# Tuning a minibinder against a ketosteroid isomerase-related protein

The target is a bacterial ketosteroid isomerase-related protein, or possibly one domain of it. The site spans exposed strands, an adjoining helix and nearby loops.

Target sequence: MKSAAQEILESANAEMAAGNPEGFLAYCTDDIRWEMVGDTLLVGKAAVLAWAKRTYAVAPPQFTADLWIVEHDWLAVHGEITVQDPERGPVHSKYCDLWRIRDGKLAELRAFAIEVA

Starting 74-residue minibinder: SRYRAALEAALKYKDSPFKAHRILVRFLSRLLEKGEISEEKYHELFEMVDAFFADYDGEGLEEFLEKLMEVIEQ

The two are predicted to dock like this:
């Protein structure tokens, strides 16, 4: 049986995969903290939206989730993601995302992504 | 100024624009986390950095960093 946290993130991710980052952000808190670990940090919906529109300008991301771990208001998701980079073409990564849920919304992301061949 | 060393770290990577871009964005995010800039200033600076690197051809980084520092300190 899926947790409520997993259902929220799956619904949000479906919007991003469909090319609708605004729809994803409707599942987020206004002060969403979006950390790409080892890379950068974005704060607030406007910053995340700007980043998503630039990063996914060619095509929406394609991703899978193959492992879910839920503990109270935290969840970890492991999977694979492919991003169509405007300069590099398809970029394939394995990821582990750590999410925090607050009041039924996505409040924090700590994303660990490693490019693979 | 107290920000100069961090901004000059980006200058070391003028021939590696992806790395220079990441250094500057992370620097801005750390300023925001420390409360040294407002959220509104963070978004202004974030847009300035993205716009500069969108057309970056290896020229003007030092001048841009000086301008960025001025805006940070407004």
């Amino acid at each position: 049986m899926k947790s409520a946290a997993q259902e929220i993130l799956e619904s949000a991710n479906a919007e991003m995969a469909a090319g609708n980052p605004e729809g994803f952000l409707a599942y987020c808190t206004d002060d969403i903290r979006w950390e790409m670990v080892g890379d950068t940090l974005l704060v607030g919906k406007a910053a995340v939206l700007a980043w998503a529109k630039r990063t996914y300008a060619v095509a929406p991301p394609q991703f899978t989730a193959d492992l879910w771990i839920v503990e109270h208001d935290w969840l970890a998701v492991h999977g694979e993601i492919t991003v169509q980079d405007p300069e590099r073409g398809p970029v394939h990564s394995k990821y582990c995302d750590l999410w925090r849920i607050r009041d039924g919304k996505l409040a924090e992301l700590r994303a660990f992504a490693i490019e693979v061949a | 100024s107290r920000y100069r060393a961090a901004l000059e770290a980006a200058l070391k990577y003028k021939d590696s624009p992806f790395k220079a871009h990441r250094i500057l964005v992370r620097f801005l995010s750390r300023l925001l986390e420390k409360g040294e800039i407002s959220e509104e200033k963070y978004h202004e600076l974030f847009e300035m950095v993205d716009a500069f690197f969108a057309d970056y051809d290896g020229e003007g980084l030092e001048e841009f960093l000086e301008k960025l520092m001025e805006v940070i300190e407004q």

No experiments were involved; all structures and binding effects were computational predictions. Each mutant was built from and compared with the best design so far, called the reference.

Initially, binder R22, S29, L32 and F46 lay against target D39, L41, V43 and L42, respectively. Salt bridges joined binder E33 to target R33 and binder D50 to target R54.

## 1. Y42A

With Y42A, the modelled interface deteriorated. The binder's tyrosine, in helix 3, had only grazed target L42, V43 and A47, yet the mutant could not be placed reliably. Perhaps the ring gave structural support that alanine's methyl group could not.

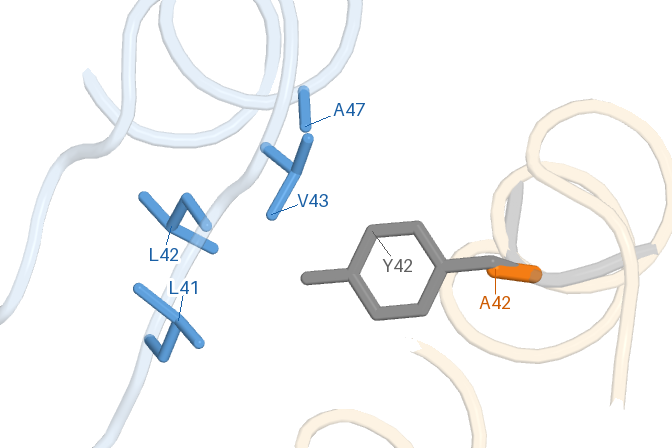
Y42A on the reference pose near target L41, L42, V43 and A47, with the old side chain gray, the new one orange and target residues blue. Each close-up shows one of several predicted models, with close polar atoms joined by dashes; the discussion ignores those that don't recur across predictions.

## 2. S29E and Y42K

Combining S29E and Y42K gave a predicted loss. Binder S29, in helix 2, had hydrogen-bonded to the backbone of target L41. The mutant's position was uncertain, but long, charged side chains might have suited the nearby leucines and valine poorly.

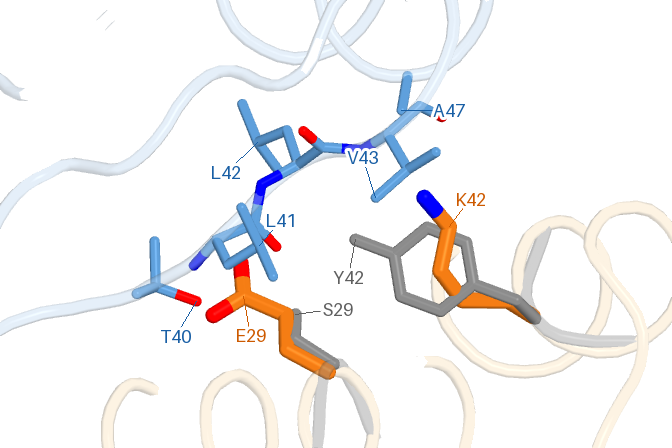
S29E and Y42K on the reference pose, near target T40, L41, L42, V43 and A47.

## 3. Y42I

Y42I came out behind in the prediction. Isoleucine was hydrophobic but lacked tyrosine's flat ring and hydroxyl, and no dependable binding arrangement emerged. Hydrophobicity alone seemed insufficient here.

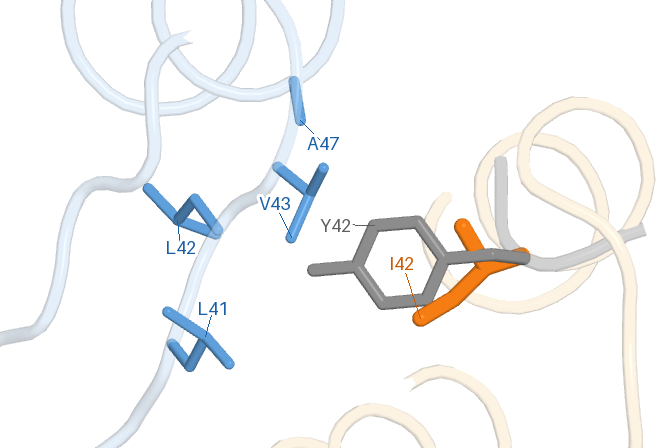
Y42I on the reference pose, beside target L41, L42, V43 and A47.

## 4. F18R, E33H, Y42F and H43F

Together, F18R, E33H, Y42F and H43F were expected to hurt. They removed binder E33's charged partnership with target R33 and altered three residues that had only brushed the target. With four mutations and an unresolved pose, no single cause could be assigned.

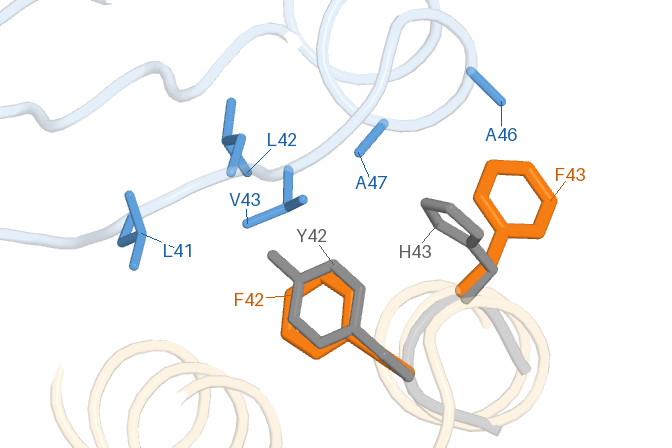
Y42F and H43F on the reference pose, near target L41, L42, V43, A46 and A47.

## 5. S29V and E39L

The modelled interface worsened with S29V and E39L, and the binder's placement was unclear. Valine lacked the hydroxyl that binder S29 had offered to target L41's backbone, a possible cost. Binder E39 had made no lasting contact, though its mutation could also have mattered.

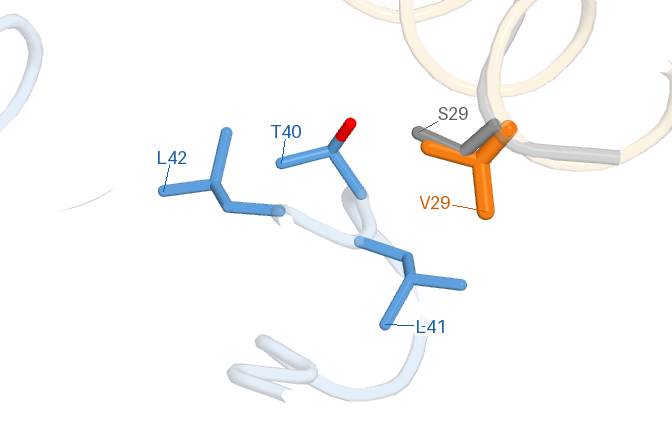
S29V on the reference pose, beside target T40, L41 and L42.

## 6. Y42M

Y42M brought a predicted loss. Flexible methionine, like alanine and isoleucine, left the binder without a convincing pose. Tyrosine's faint contacts did not explain why it was preferred, so the starting design remained the reference on outcomes alone.

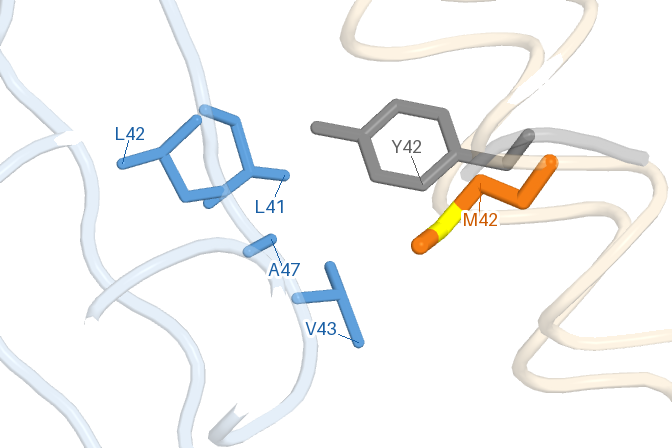
Y42M beside target L41, L42, V43 and A47.

## 7. A51E and A54D

With A51E and A54D, the modelled interface improved greatly, and this mutant became the reference. Neither alanine in binder helix 3 had held a steady contact. Binder E51 still had none, but D54 formed a salt bridge with target R54.

The binder also shifted, bringing its F18 against target R54, T55 and P86. Binder R22 left target D39, and binder E33 lost its bridge to target R33. Charge pairing plausibly favored the new pose, although neither mutation was tested alone.

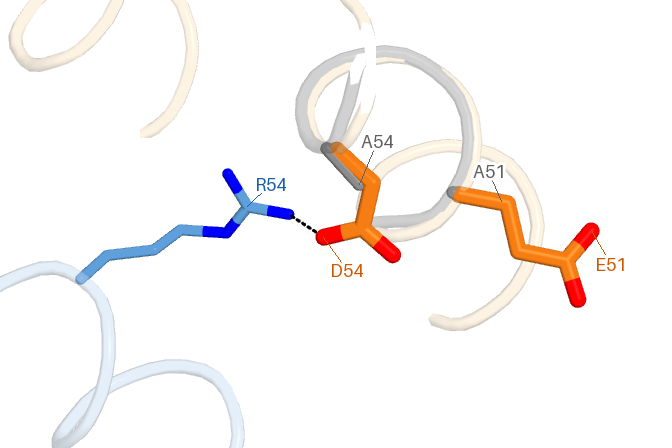
A54D and A51E near target R54, with the earlier binder laid onto the mutant's pose.

## 8. S16R and D54E

S16R with D54E fell far behind in the prediction. Binder loop position 16 only skimmed target E87, before and after. Binder E54 kept its negative charge but lost the bridge to target R54, suggesting that the extra methylene misplaced the carboxylate. Binder R26 gained a backbone hydrogen bond to target T40, but binder F18, S29 and E39 lost links to target T55, T40 and R33, respectively.

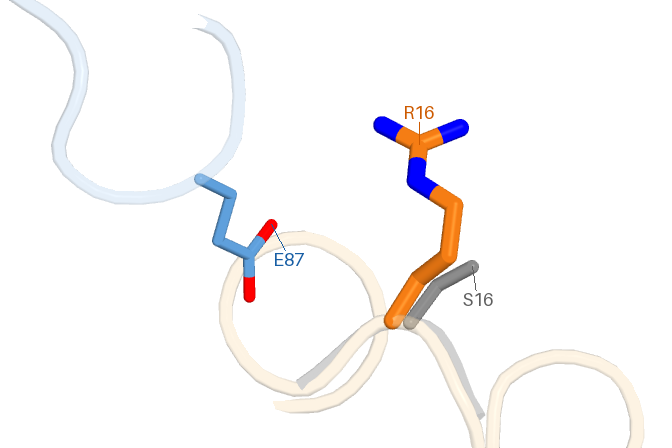
S16R near target E87, with the earlier binder laid onto the mutant's pose.

## 9. P17A, F18Y, R26K and D54A

The set P17A, F18Y, R26K and D54A was expected to weaken binding. Binder A54 could not bridge to target R54, and A17 lost a faint touch on target E87. Binder Y18 hydrogen-bonded to target D85 but no longer rested on target R54 and T55, while binder K26 kept the bridge to target D39. The loosened hold around target R54 was a plausible cause.

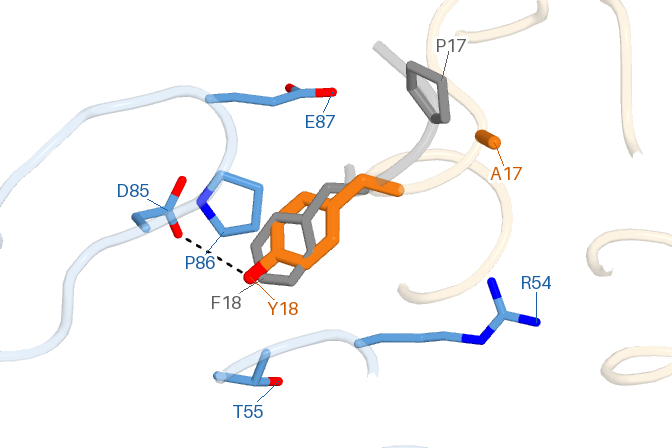
F18Y and P17A near target R54, T55, D85, P86 and E87.

## 10. H21F

H21F produced a large predicted gain and became the reference. The histidine in binder helix 2 had touched and hydrogen-bonded to target R54. Phenylalanine gave up that bond but nestled against target A50, W51 and R54, and binder D50 also reached target A50. Covering this largely nonpolar patch apparently outweighed losing hydrogen bonds, including binder S29's to target L41.

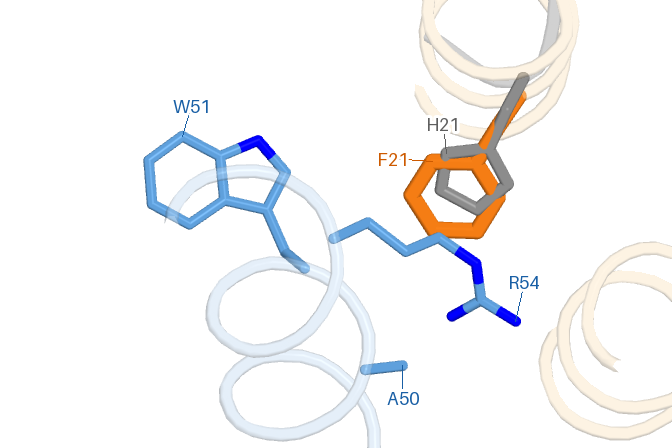
H21F beside target A50, W51 and R54.

## 11. F18K, R26K, Y42W and F46Y

The modelled interface deteriorated sharply with F18K, R26K, Y42W and F46Y. Binder K18 traded broad packing for a salt bridge to target D85, while K26 touched target D39 without bridging. Binder W42 spread across more surface but lost tyrosine's hydrogen bond to target V43's backbone.

Binder Y46 hydrogen-bonded to target A47's backbone, yet binder positions 21, 46 and 50 all lost contact with target A50. The new polar bonds seemingly did not make up for these losses.

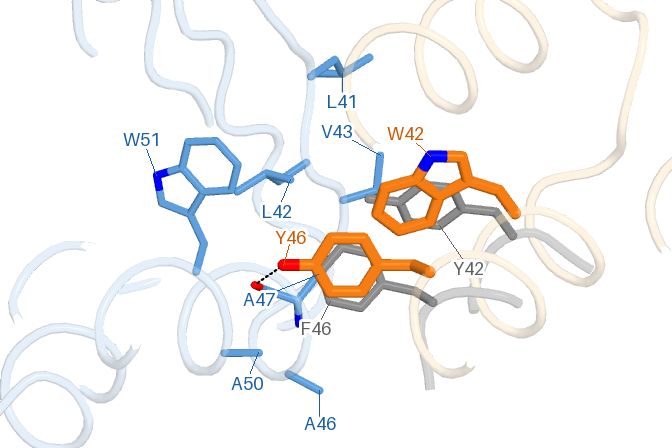
F46Y and Y42W near target L41, L42, V43, A46, A47, A50 and W51.

## 12. E33Q

E33Q left the prediction essentially unchanged and was not kept. Glutamine preserved packing against target L41 while removing a negative charge near target E35. Binder S29 and Y42 also gained hydrogen bonds to target L41's backbone. These contacts looked favorable but did not account for the flat outcome.

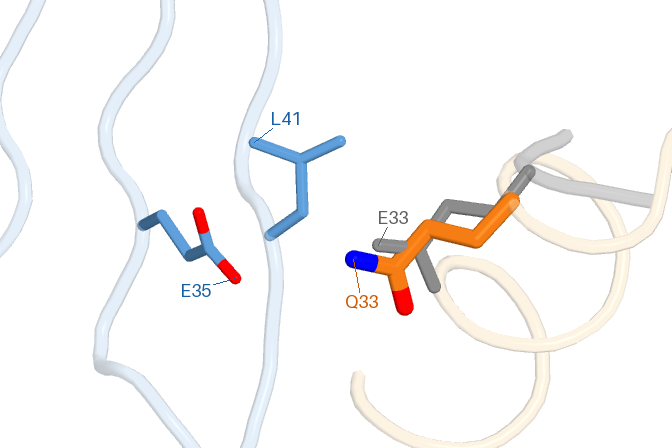
E33Q beside target E35 and L41.

## 13. R26K

On its own, R26K came out level in the prediction, so the reference stood. Lysine kept the packing and salt bridge with target D39 but dropped arginine's hydrogen bond to that residue's backbone. Positive charge appeared to matter more than which side chain supplied it.

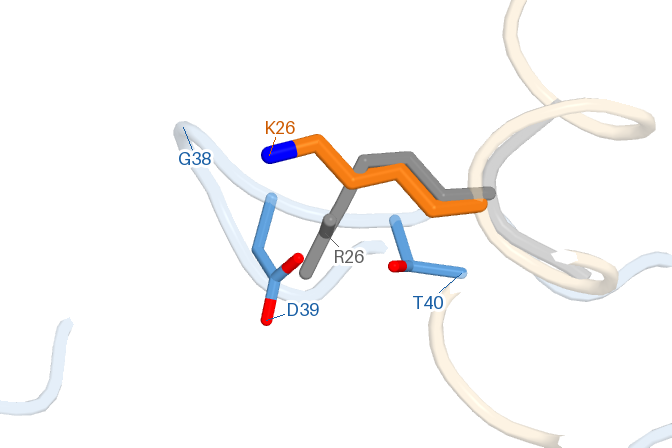
R26K beside target G38, D39 and T40.

## 14. M69E

The modelled interface held steady with M69E, which was not carried forward. This position in binder helix 4 had no persistent target contact with either side chain, consistent with the lack of effect.

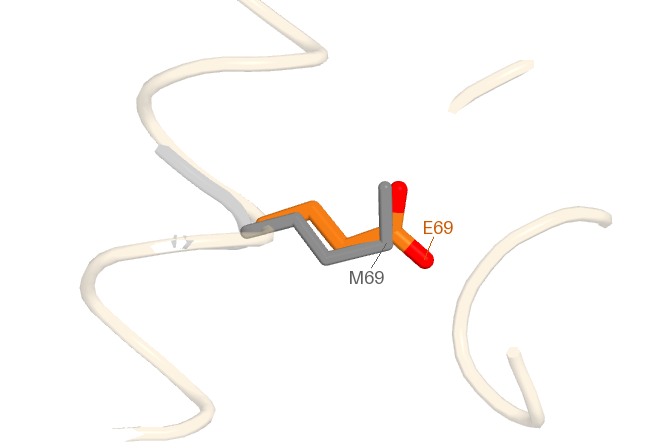
M69E, with no target residue close enough to be drawn.

## 15. F18I, I23H, R26K and F46M

F18I, I23H, R26K and F46M together came out ahead in the prediction and formed the new reference. Binder I18 touched only target R54 and E87, and M46 only target A47, both less than the phenylalanines had covered. Binder H23 made no stable contact, and K26 still bridged to target D39.

Elsewhere, binder S16 hydrogen-bonded to target E87, binder R22 paired with target D85, and binder S29 regained its bond to target L41's backbone. Slimmer side chains may have let these polar groups settle, but no single mutation could be credited.

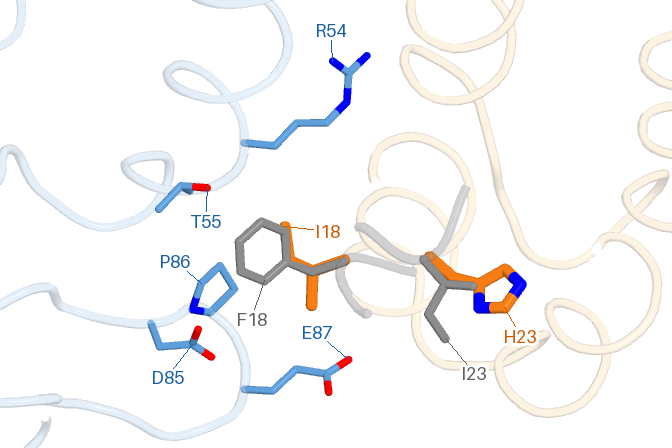
F18I and I23H near target R54, T55, D85, P86 and E87.

## 16. F21L

F21L caused a large predicted loss. Leucine retained contact with target R54 but no longer reached target A50 or W51. Since histidine had also missed those residues, the patch seemed to need a side chain that was both broad and nonpolar.

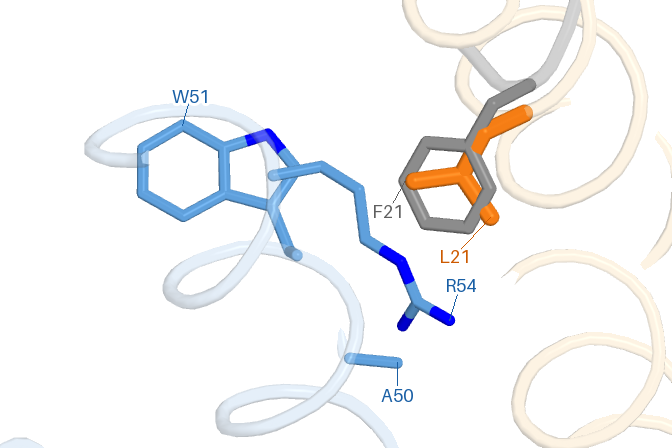
F21L beside target A50, W51 and R54.

## 17. R22K and D50Q

With R22K and D50Q, the modelled interface deteriorated. Binder K22 left target D85 to rest on target W51 and hydrogen-bond to target T55. Neutral binder Q50 still touched target A50 but lost aspartate's bridges to target K53 and R54. Binder S16 and I18 also let go of target E87. The broken charge pairs probably contributed, though the two mutations were not separated.

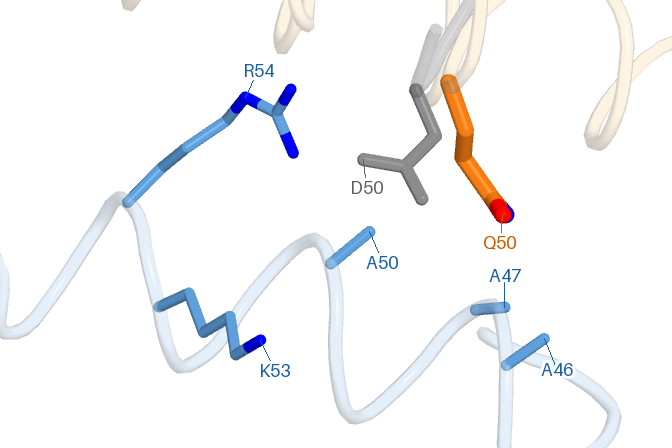
D50Q near target A46, A47, A50, K53 and R54.

## What the predictions favor

The best design was mutant 15, carrying F18I, H21F, I23H, R26K, F46M, A51E and A54D. It came out far ahead of the start in the prediction, with a confidently modelled interface.

Final sequence: SRYRAALEAALKYKDSPIKAFRHLVKFLSRLLEKGEISEEKYHELMEMVDEFFDDYDGEGLEEFLEKLMEVIEQ

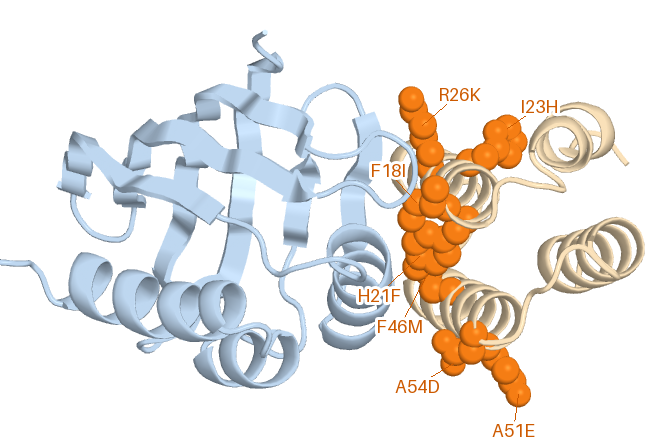
The final complex, with the target pale blue, the binder pale orange and side chains that differ from the start as orange spheres.

The predictions favor phenylalanine at binder position 21, against target A50, W51 and R54. This had the clearest support from single mutations. Beside it, they favor aspartates at binder 50 and 54 facing target K53 and R54, although that evidence came from combined mutations.

Along the target's strands, the preferred design used arginine or lysine at binder 26 for target D39, serine at 29 for target L41's backbone, and glutamate at 39 for target R33. Binder L32, Y42 and H43 covered target V43. Nonpolar side chains at binder 18 and 46 added packing, while binder S16 and R22 met target E87 and D85.

The predictions argue against histidine or leucine at binder 21 and against replacing binder Y42. More tentatively, they discourage replacing binder S29, neutralizing either aspartate, lengthening binder D54, or exchanging broad packing for an isolated polar bond.